A binder at this site on arabinogalactan endo-beta-1,4-galactanase had to deal with a mostly helical surface of mixed chemistry, where methionine, tryptophan and tyrosine side chains lay among aspartates, lysines and an arginine. Covering such a surface buries nonpolar groups, but it also takes water away from charges, which then need new partners.

Target sequence: MAVRAKKMGFRIMIDFHYSDSWADPGKQTKPSAWARYDFNGLMKAVYDYTYDVMSGLKANGITPEWVQVGNETNNGMLWEDGRATNSMRNFAWLVNCGHDAVKAVSPQTKVIVHLSNGYDNALYRWIFDGITANGARFDVIACRCILLLRTGRI

Starting nanobody: QVQLVESGGGLVQAGGSLRLSCAASESPYFLSRMGWFRQAPGPEREFVATIHILVGRTYYRNSVKGRFTISRDNAKNTVYLQMNNMKPEDTAVYYCAAGPPSREFRPEEFDYWGQGTQVTVSS

Predicted starting complex, target first:
Amino acid sequence: MAVRAKKMGFRIMIDFHYSDSWADPGKQTKPSAWARYDFNGLMKAVYDYTYDVMSGLKANGITPEWVQVGNETNNGMLWEDGRATNSMRNFAWLVNCGHDAVKAVSPQTKVIVHLSNGYDNALYRWIFDGITANGARFDVIACRCILLLRTGRI
Amino acid sequence: QVQLVESGGGLVQAGGSLRLSCAASESPYFLSRMGWFRQAPGPEREFVATIHILVGRTYYRNSVKGRFTISRDNAKNTVYLQMNNMKPEDTAVYYCAAGPPSREFRPEEFDYWGQGTQVTVSS
């Protein structure tokens, strides 16, 4: 999926779901290969997987402009460890594992925290305030209708 | 603002051991990686070791592999460098550093630096 993006004339975005199925606000199931990890093992798995995918793209001459670390993460990702209502800290740290892996390979690539809907200001404030308070590193919080927004301040 | 404070330096005989500590003023979860550099007489700081704070992945300068071990205690916001089987060429000022994620180990890649601690290995 990620490797299918064009090299010529078009911007490339990579979307990491961190799931064996399509991730959405109601379904953030861990990949089966990661299901038995404790939280430390899960963080290492997110970092290593993200790093390996990004390294493979770079080796093939592809540097994405944007990477989403998670998909539609309205209540976190990689449940239950990364369910934001259970632990905003865990969600923020999983974001950092993805972010740091992206930046280690491609420092210019922008990292997105992706939410499903741009019209829910309370959701944006809750996620932004919550993960920022817990040390999250990212360049943009966006929904699919404004994927090119840059905050610059984060 | 992140402040880094080294401790544990001193004089050791060749073949001996020292353990350096670096306490960070911020929670380690706000930092991507921390590490150690050293500077013998001369202008350049030499990479020694780094550790990723959340993941624990480590990297070492080849000349210290097997002798030095970097570790972290995130509850204490502290990174350690255990230096075993020390040699006279290990004599230097050792600096703690923190910075963004990278596969690069140049000093320019690190945003925060300690004041340094002297390590002297006598024959």
């Amino acid at each position: 999926m990620a490797v299918r993006a064009k090299k010529m004339g078009f911007r490339i975005m990579i979307d990491f779901h961190y799931s064996d199925s399509w991730a959405d606000p109601g379904k953030q199931t861990k990949p089966s290969a990661w299901a038995r990890y404790d939280f430390n093992g899960l963080m290492k798995a997110v970092y290593d997987y993200t790093y390996d995918v990004m390294s493979g793209l770079k080796a093939n001459g592809i540097t994405p402009e944007w990477v989403q670390v998670g998909n539609e993460t309205n209540n976190g990702m990689l449940w239950e460890d990364g369910r934001a209502t259970n632990s905003m800290r865990n969600f923020a740290w999983l974001v950092n594992c993805g972010h740091d892996a992206v930046k280690a390979v491609s420092p210019q690539t922008k990292v997105i925290v992706h939410l499903s809907n741009g019209y829910d200001n309370a959701l944006y404030r809750w996620i932004f305030d919550g993960i920022t308070a817990n040390g999250a590193r990212f360049d943009v919080i966006a929904c699919r209708c404004i994927l090119l927004l840059r905050t610059g301040r984060i | 603002q992140v402040q880094l404070v080294e401790s544990g330096g001193g004089l050791v005989q060749a073949g001996g051991s020292l353990r350096l500590s670096c306490a960070a003023s911020e929670s380690p979860y706000f930092l991507s990686r921390m590490g150690w550099f050293r500077q013998a007489p001369g202008p350049e700081r030499e990479f020694v070791a780094t550790i990723h704070i959340l993941v624990g992945r480590t990297y070492y300068r080849n000349s210290v592999k097997g002798r030095f071990t970097i570790s972290r205690d995130n509850a204490k916001n502290t990174v350690y460098l255990q230096m075993n089987n020390m040699k006279p060429e290990d004599t230097a000022v050792y600096y703690c550093a923190a910075g963004p994620p990278s596969r690069e180990f140049r000093p320019e890649e690190f945003d925060y630096w300690g004041q340094g601690t002297q390590v002297t290995v006598s024959s």

Residues were numbered sequentially along each chain, not by an antibody scheme. All structures and changes in binding came from computation, and none was measured.

The first mutant combined Y29W in CDR1 with L54D in CDR2, and it scored far below the starting design. Binder Tyr29 had rested on target Trp93, while Leu54 had sat among target Met43, Trp93, Asn96 and Cys97. The mutant could not be placed reliably, so its contacts were unknown. A carboxylate would plausibly be costly in that largely nonpolar patch, although the bulkier tryptophan may have contributed too.

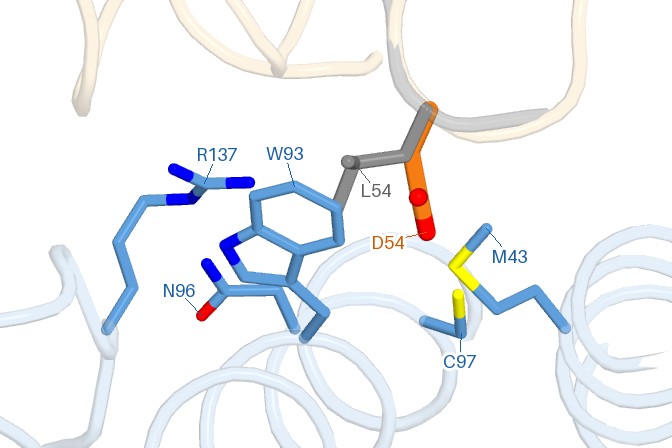
L54D laid onto the earlier design's pose near target Met43, Trp93, Asn96 and Cys97, with the old side chain gray, the new one orange and target residues blue. Throughout, dashed lines are the polar contacts of just the one model drawn; the discussion ignores those that don't recur across predictions.

F30S, in CDR1, was expected to enhance affinity. The binder's phenylalanine had lain against target Ala133, Asn134 and Gly135, whereas serine only grazed target Arg137. Less contact did not obviously explain a gain, but the ring may have been a poor match for that small, partly polar stretch. This mutant became the parent sequence, on which further replacements were made.

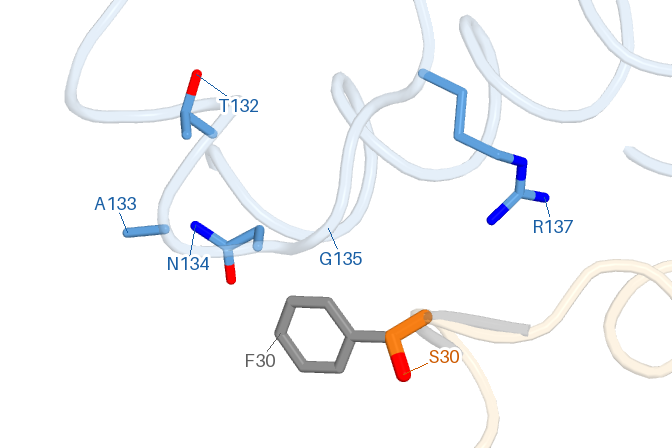
F30S beside target Ala133, Asn134, Gly135 and Arg137.

The CDR3 pair S102L and R103Y gave a predicted loss. Binder Ser102 had brushed target Ala104, and leucine instead reached target Pro107. Binder Arg103 had leaned on target Ala104 and Lys58, close to the lysine's like charge. Tyrosine removed that repulsion, hydrogen-bonded to target Tyr47 and lay against Tyr51 and Ala104. These looked like useful contacts, but binder Pro101 lost its contact with Ala104, suggesting that the loop had shifted at some cost. Neither replacement was kept.

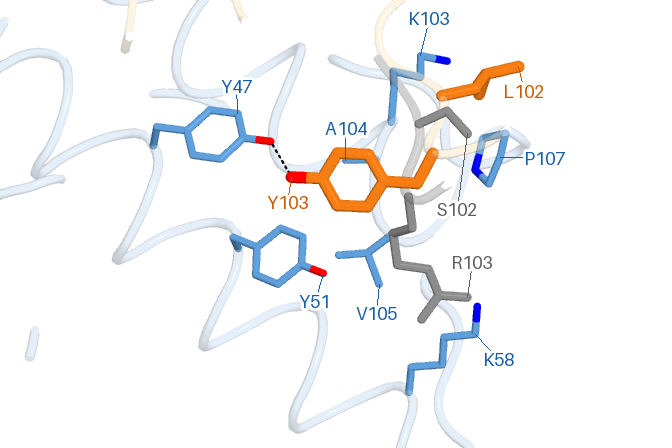
S102L and R103Y with target Tyr47, Tyr51, Lys58, Ala104 and Pro107.

L54Y alone was strongly disfavored by the calculation. In the parent sequence, Leu54 nestled against target Met43 and Trp93, and with tyrosine no dependable binding mode emerged. The patch probably could not accommodate a longer, rigid ring with a polar tip.

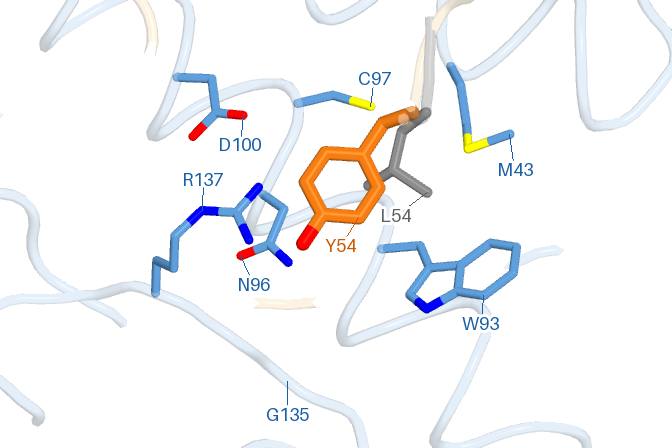
L54Y laid onto the earlier design's pose among target Met43, Trp93, Asn96 and Cys97.

H52Y in CDR2, together with S102G, was expected to reduce affinity sharply. Binder His52 had both lain against target Asp100 and hydrogen-bonded to it, while Ser102 had hardly met target Ala104. The mutant's position on the target was uncertain. Tyrosine holds its donor group farther out than histidine does and may have overshot the carboxylate, though glycine could also have loosened CDR3.

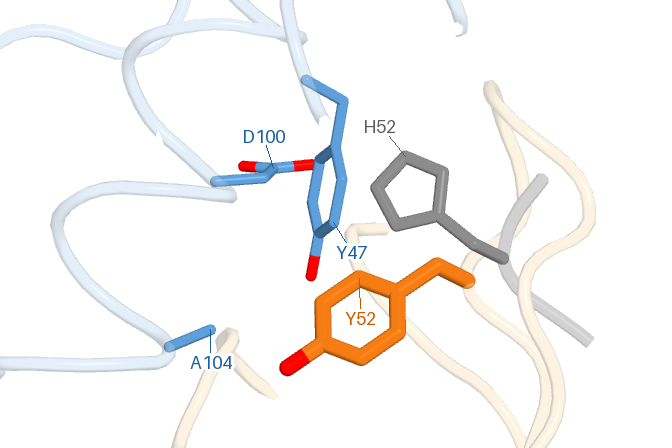
H52Y near target Tyr47, Asp100 and Ala104.

A mutant carrying L31S and L54G was expected to be a much weaker binder. Binder Leu31, in CDR1, had made only glancing contact with target Arg137, while Leu54 had covered target Met43 and Trp93. The new complex was too uncertain to interpret. Stripping the side chain from the nonpolar patch seemed the likelier cause, though a role for Leu31 in shaping its loop could not be excluded.

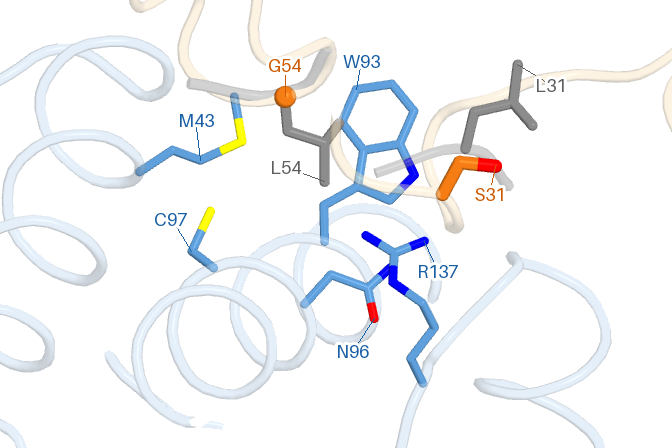
L31S and L54G laid onto the earlier design's pose near target Met43, Trp93, Cys97 and Arg137.

Pairing S32W in CDR1 with H52W produced a large predicted loss. Binder Ser32 and His52 had each formed a hydrogen bond to target Asp100, and the double mutant found no trustworthy placement. Two indole rings probably crowded a space where compact polar groups had served the carboxylate, but their separate effects could not be told apart.

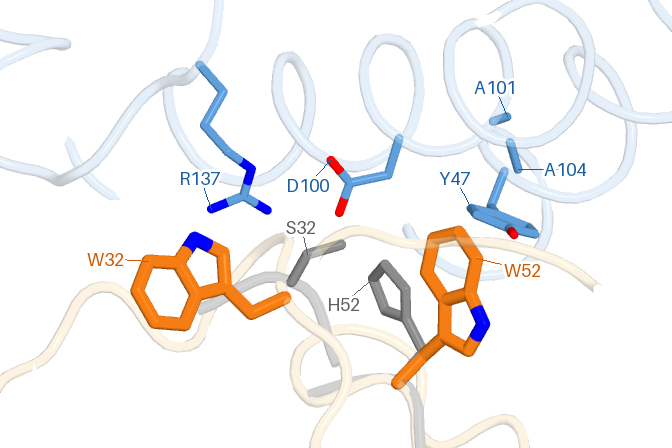
S32W and H52W laid onto the earlier design's pose around target Tyr47, Asp100, Ala104 and Arg137.

S32P scored far below the parent sequence. Proline settled against target Arg137, but the serine's hydrogen bond to target Asp100 was gone. Because His52 was unchanged, the result suggested that the serine mattered in its own right. Proline has no donor to offer a carboxylate, and its constrained backbone may also have distorted CDR1.

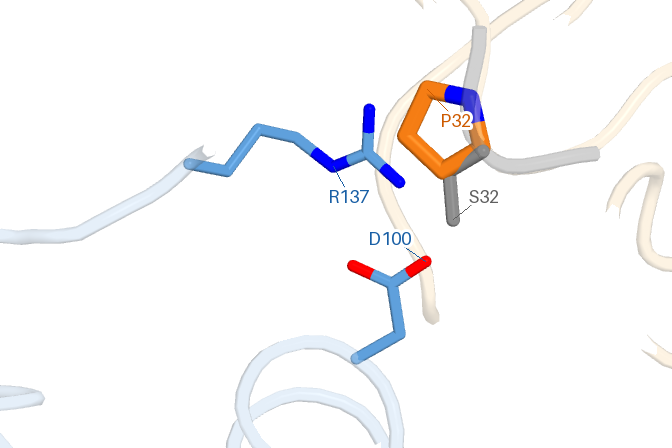
S32P beside target Asp100 and Arg137.

The calculation strongly disfavored R57P, in CDR2. Binder Arg57 had stretched along target Tyr47 and formed a salt bridge with target Asp48, whereas proline scarcely reached Tyr47. Elsewhere, binder Arg103 no longer sat near the like charge of target Lys58, but any relief was evidently outweighed. The damage could have come from the missing arginine contacts or from proline's effect on the backbone.

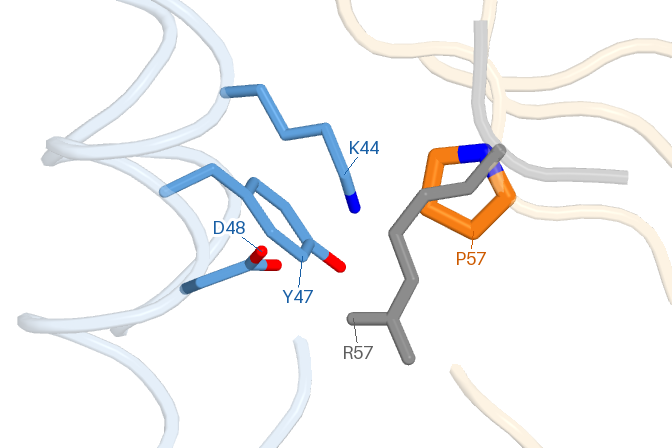
R57P with target Lys44, Tyr47 and Asp48.

L54I was expected to reduce affinity greatly. Leucine had fitted against target Met43 and Trp93, but its isomer gave no reliable complex. The two side chains are equal in size and similarly nonpolar, with isoleucine branching one carbon nearer the backbone. Nonpolar character alone therefore seemed insufficient, and a need for leucine's particular shape would also fit the mutants containing aspartate, tyrosine or glycine here.

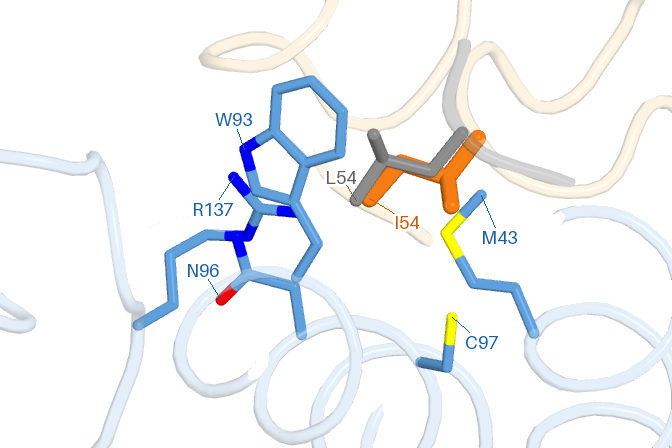
L54I among target Met43, Trp93, Asn96 and Cys97.

With S32E, the nanobody was expected to be a far weaker binder. Serine had hydrogen-bonded to target Asp100, and the glutamate mutant was placed too doubtfully for its contacts to be read. Although target Arg137 offered a positive charge nearby, a longer acidic side chain would probably have crowded and repelled the aspartate.

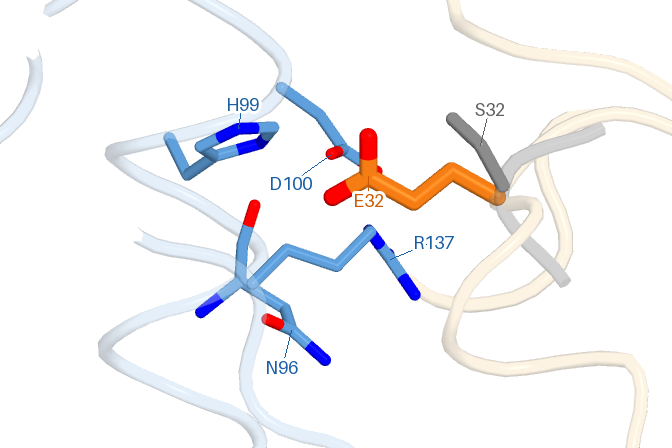
S32E laid onto the earlier design's pose near target Asn96, His99, Asp100 and Arg137.

The CDR1 pair P28M and Y29M brought a predicted gain. Binder position 28 had no consistent contact with the target as either proline or methionine, and Met29 rested on target Trp93 as the tyrosine had. In CDR3, binder Arg103 acquired a hydrogen bond to target Ser55. A flexible thioether may have fitted the indole better, or removing proline may have relaxed the loop, but neither replacement was tested alone. Both joined F30S in the parent sequence.

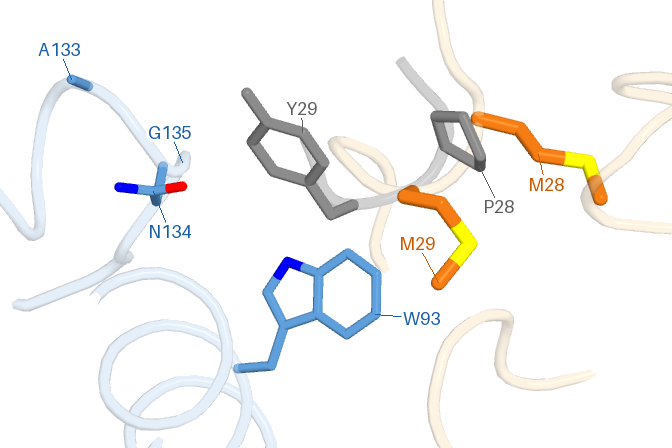
P28M and Y29M near target Trp93, Ala133, Asn134 and Gly135.

L31P combined with H52N scored far below this parent sequence. Binder Leu31 had only skimmed target Arg137, while His52 had lain against target Tyr47 and Asp100 and hydrogen-bonded to the latter. No credible arrangement emerged for the mutant. Asparagine can donate a hydrogen bond, but it may have lacked the reach and surface of the histidine ring. Proline next to binder Ser32 could equally have disturbed CDR1.

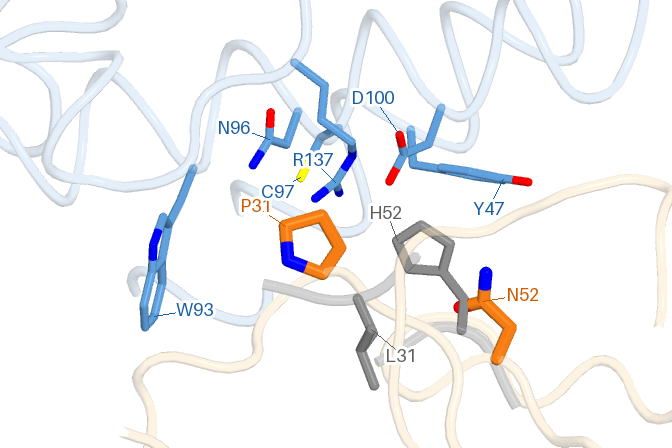
L31P and H52N with target Tyr47, Trp93, Asp100 and Arg137.

For S32Y, the predicted loss was large. In the parent sequence, Ser32 now hydrogen-bonded to both Asp100 and Arg137 of the target, whereas tyrosine merely lay against Arg137. Binder Ser30 also lost its backbone hydrogen bond to that arginine, and binder Arg103 lost its bond to target Ser55. New contacts from binder Val55 to target Met43 and from Arg103 to target Ala104 did not compensate. As with the other replacements at position 32, the result pointed to a need for a hydroxyl close to the backbone.

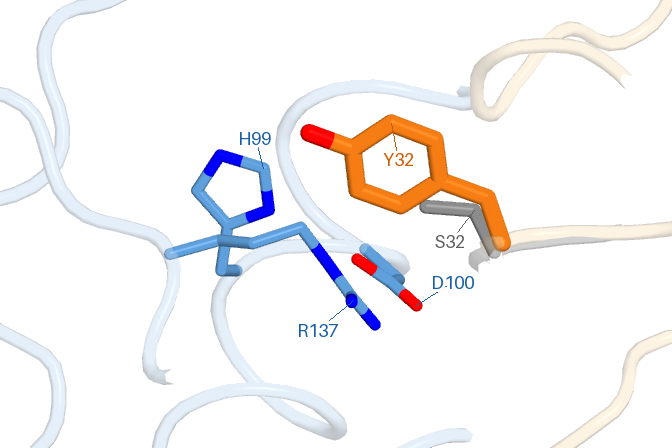
S32Y beside target His99, Asp100 and Arg137.

Y59E, in CDR2, left the predicted affinity essentially unchanged. Neither tyrosine nor glutamate made a lasting contact with the target, which probably explained why a new charge was tolerated. Binder His52 lost its contact with target Tyr47 at no evident cost. The replacement was not carried forward.

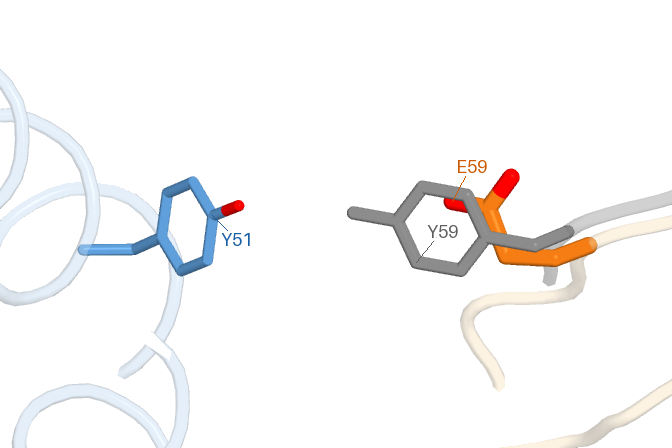
Y59E with target Tyr51.

P101A, in CDR3, was disfavored by the calculation. The binder's proline had spanned target Asp100, Lys103 and Ala104, while alanine retained only Asp100 and Ala104. The ring probably supplied extra surface against the helix, and it may also have held the loop in a suitable shape.

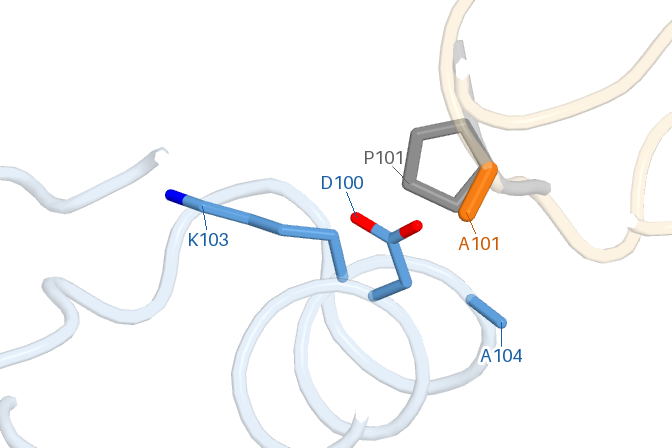
P101A against target Asp100, Lys103 and Ala104.

A mutant with S30T and R57T scored about level with the parent sequence. Binder Thr30 kept the backbone hydrogen bond to target Arg137. Binder Arg57 had lain on target Tyr47 and paired with Asp48, but it had also been close to the positive charge of target Lys44, and threonine made only slight contact with that lysine. Binder His52 came away from Tyr47, and Arg103 from target Ser55 and Val105. The salt bridge thus seemed dispensable here, perhaps because reduced repulsion or a benefit from Thr30 offset its loss. That made backbone distortion the likelier explanation for R57P. Neither threonine was kept.

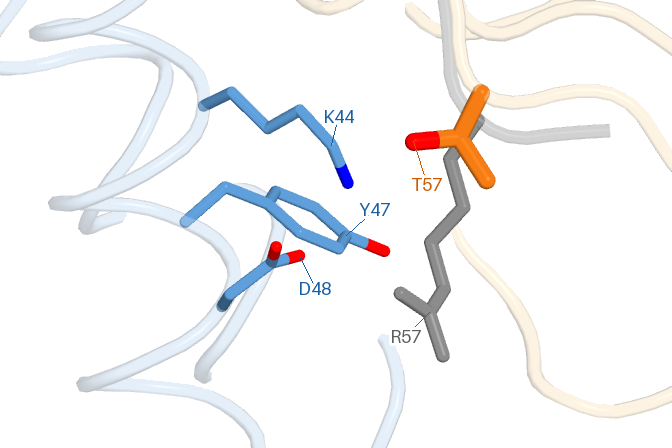
R57T near target Lys44, Tyr47 and Asp48.

The best design overall carried P28M, Y29M and F30S. It scored far above the starting nanobody, and its modelled interface was of moderate confidence.

Final nanobody: QVQLVESGGGLVQAGGSLRLSCAASESMMSLSRMGWFRQAPGPEREFVATIHILVGRTYYRNSVKGRFTISRDNAKNTVYLQMNNMKPEDTAVYYCAAGPPSREFRPEEFDYWGQGTQVTVSS

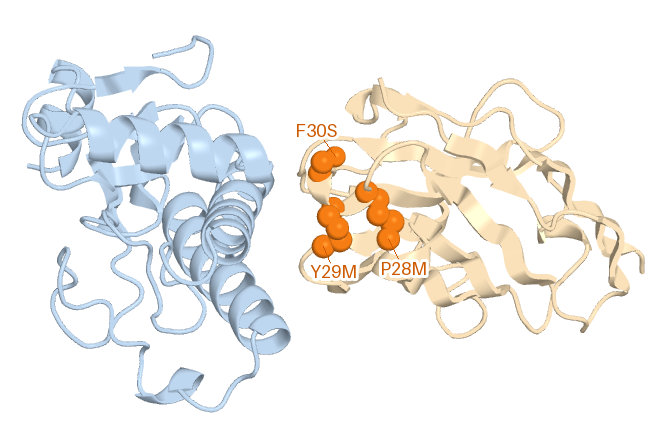
The whole final complex, with the target pale blue, the binder pale orange and the side chains changed by P28M, Y29M and F30S as orange spheres.

The predictions favored a binder that met the target's nonpolar patch and its neighboring aspartate with closely fitted side chains. Binder Leu54 covered target Met43, Trp93 and Cys97, and even isoleucine could not stand in for it. Binder Ser32 and His52 supplied hydrogen bonds to target Asp100, with the small serine also reaching Arg137. Every mutant that altered one of these three positions scored far lower, although His52 was never changed alone.

Around that center, the calculation preferred a small polar residue to phenylalanine at binder position 30, and it favored methionines at 28 and 29 as a pair, with Met29 on target Trp93. In CDR3 it favored proline over alanine at 101, and Ser102 with Arg103 over leucine with tyrosine. Binder Val55, on target Lys44 and Tyr47, went untested, while position 59 tolerated glutamate and position 57 tolerated threonine alongside S30T. The predictions argued against bulk or negative charge facing target Asp100, a different shape at binder position 54, and proline at binder positions 32 or 57.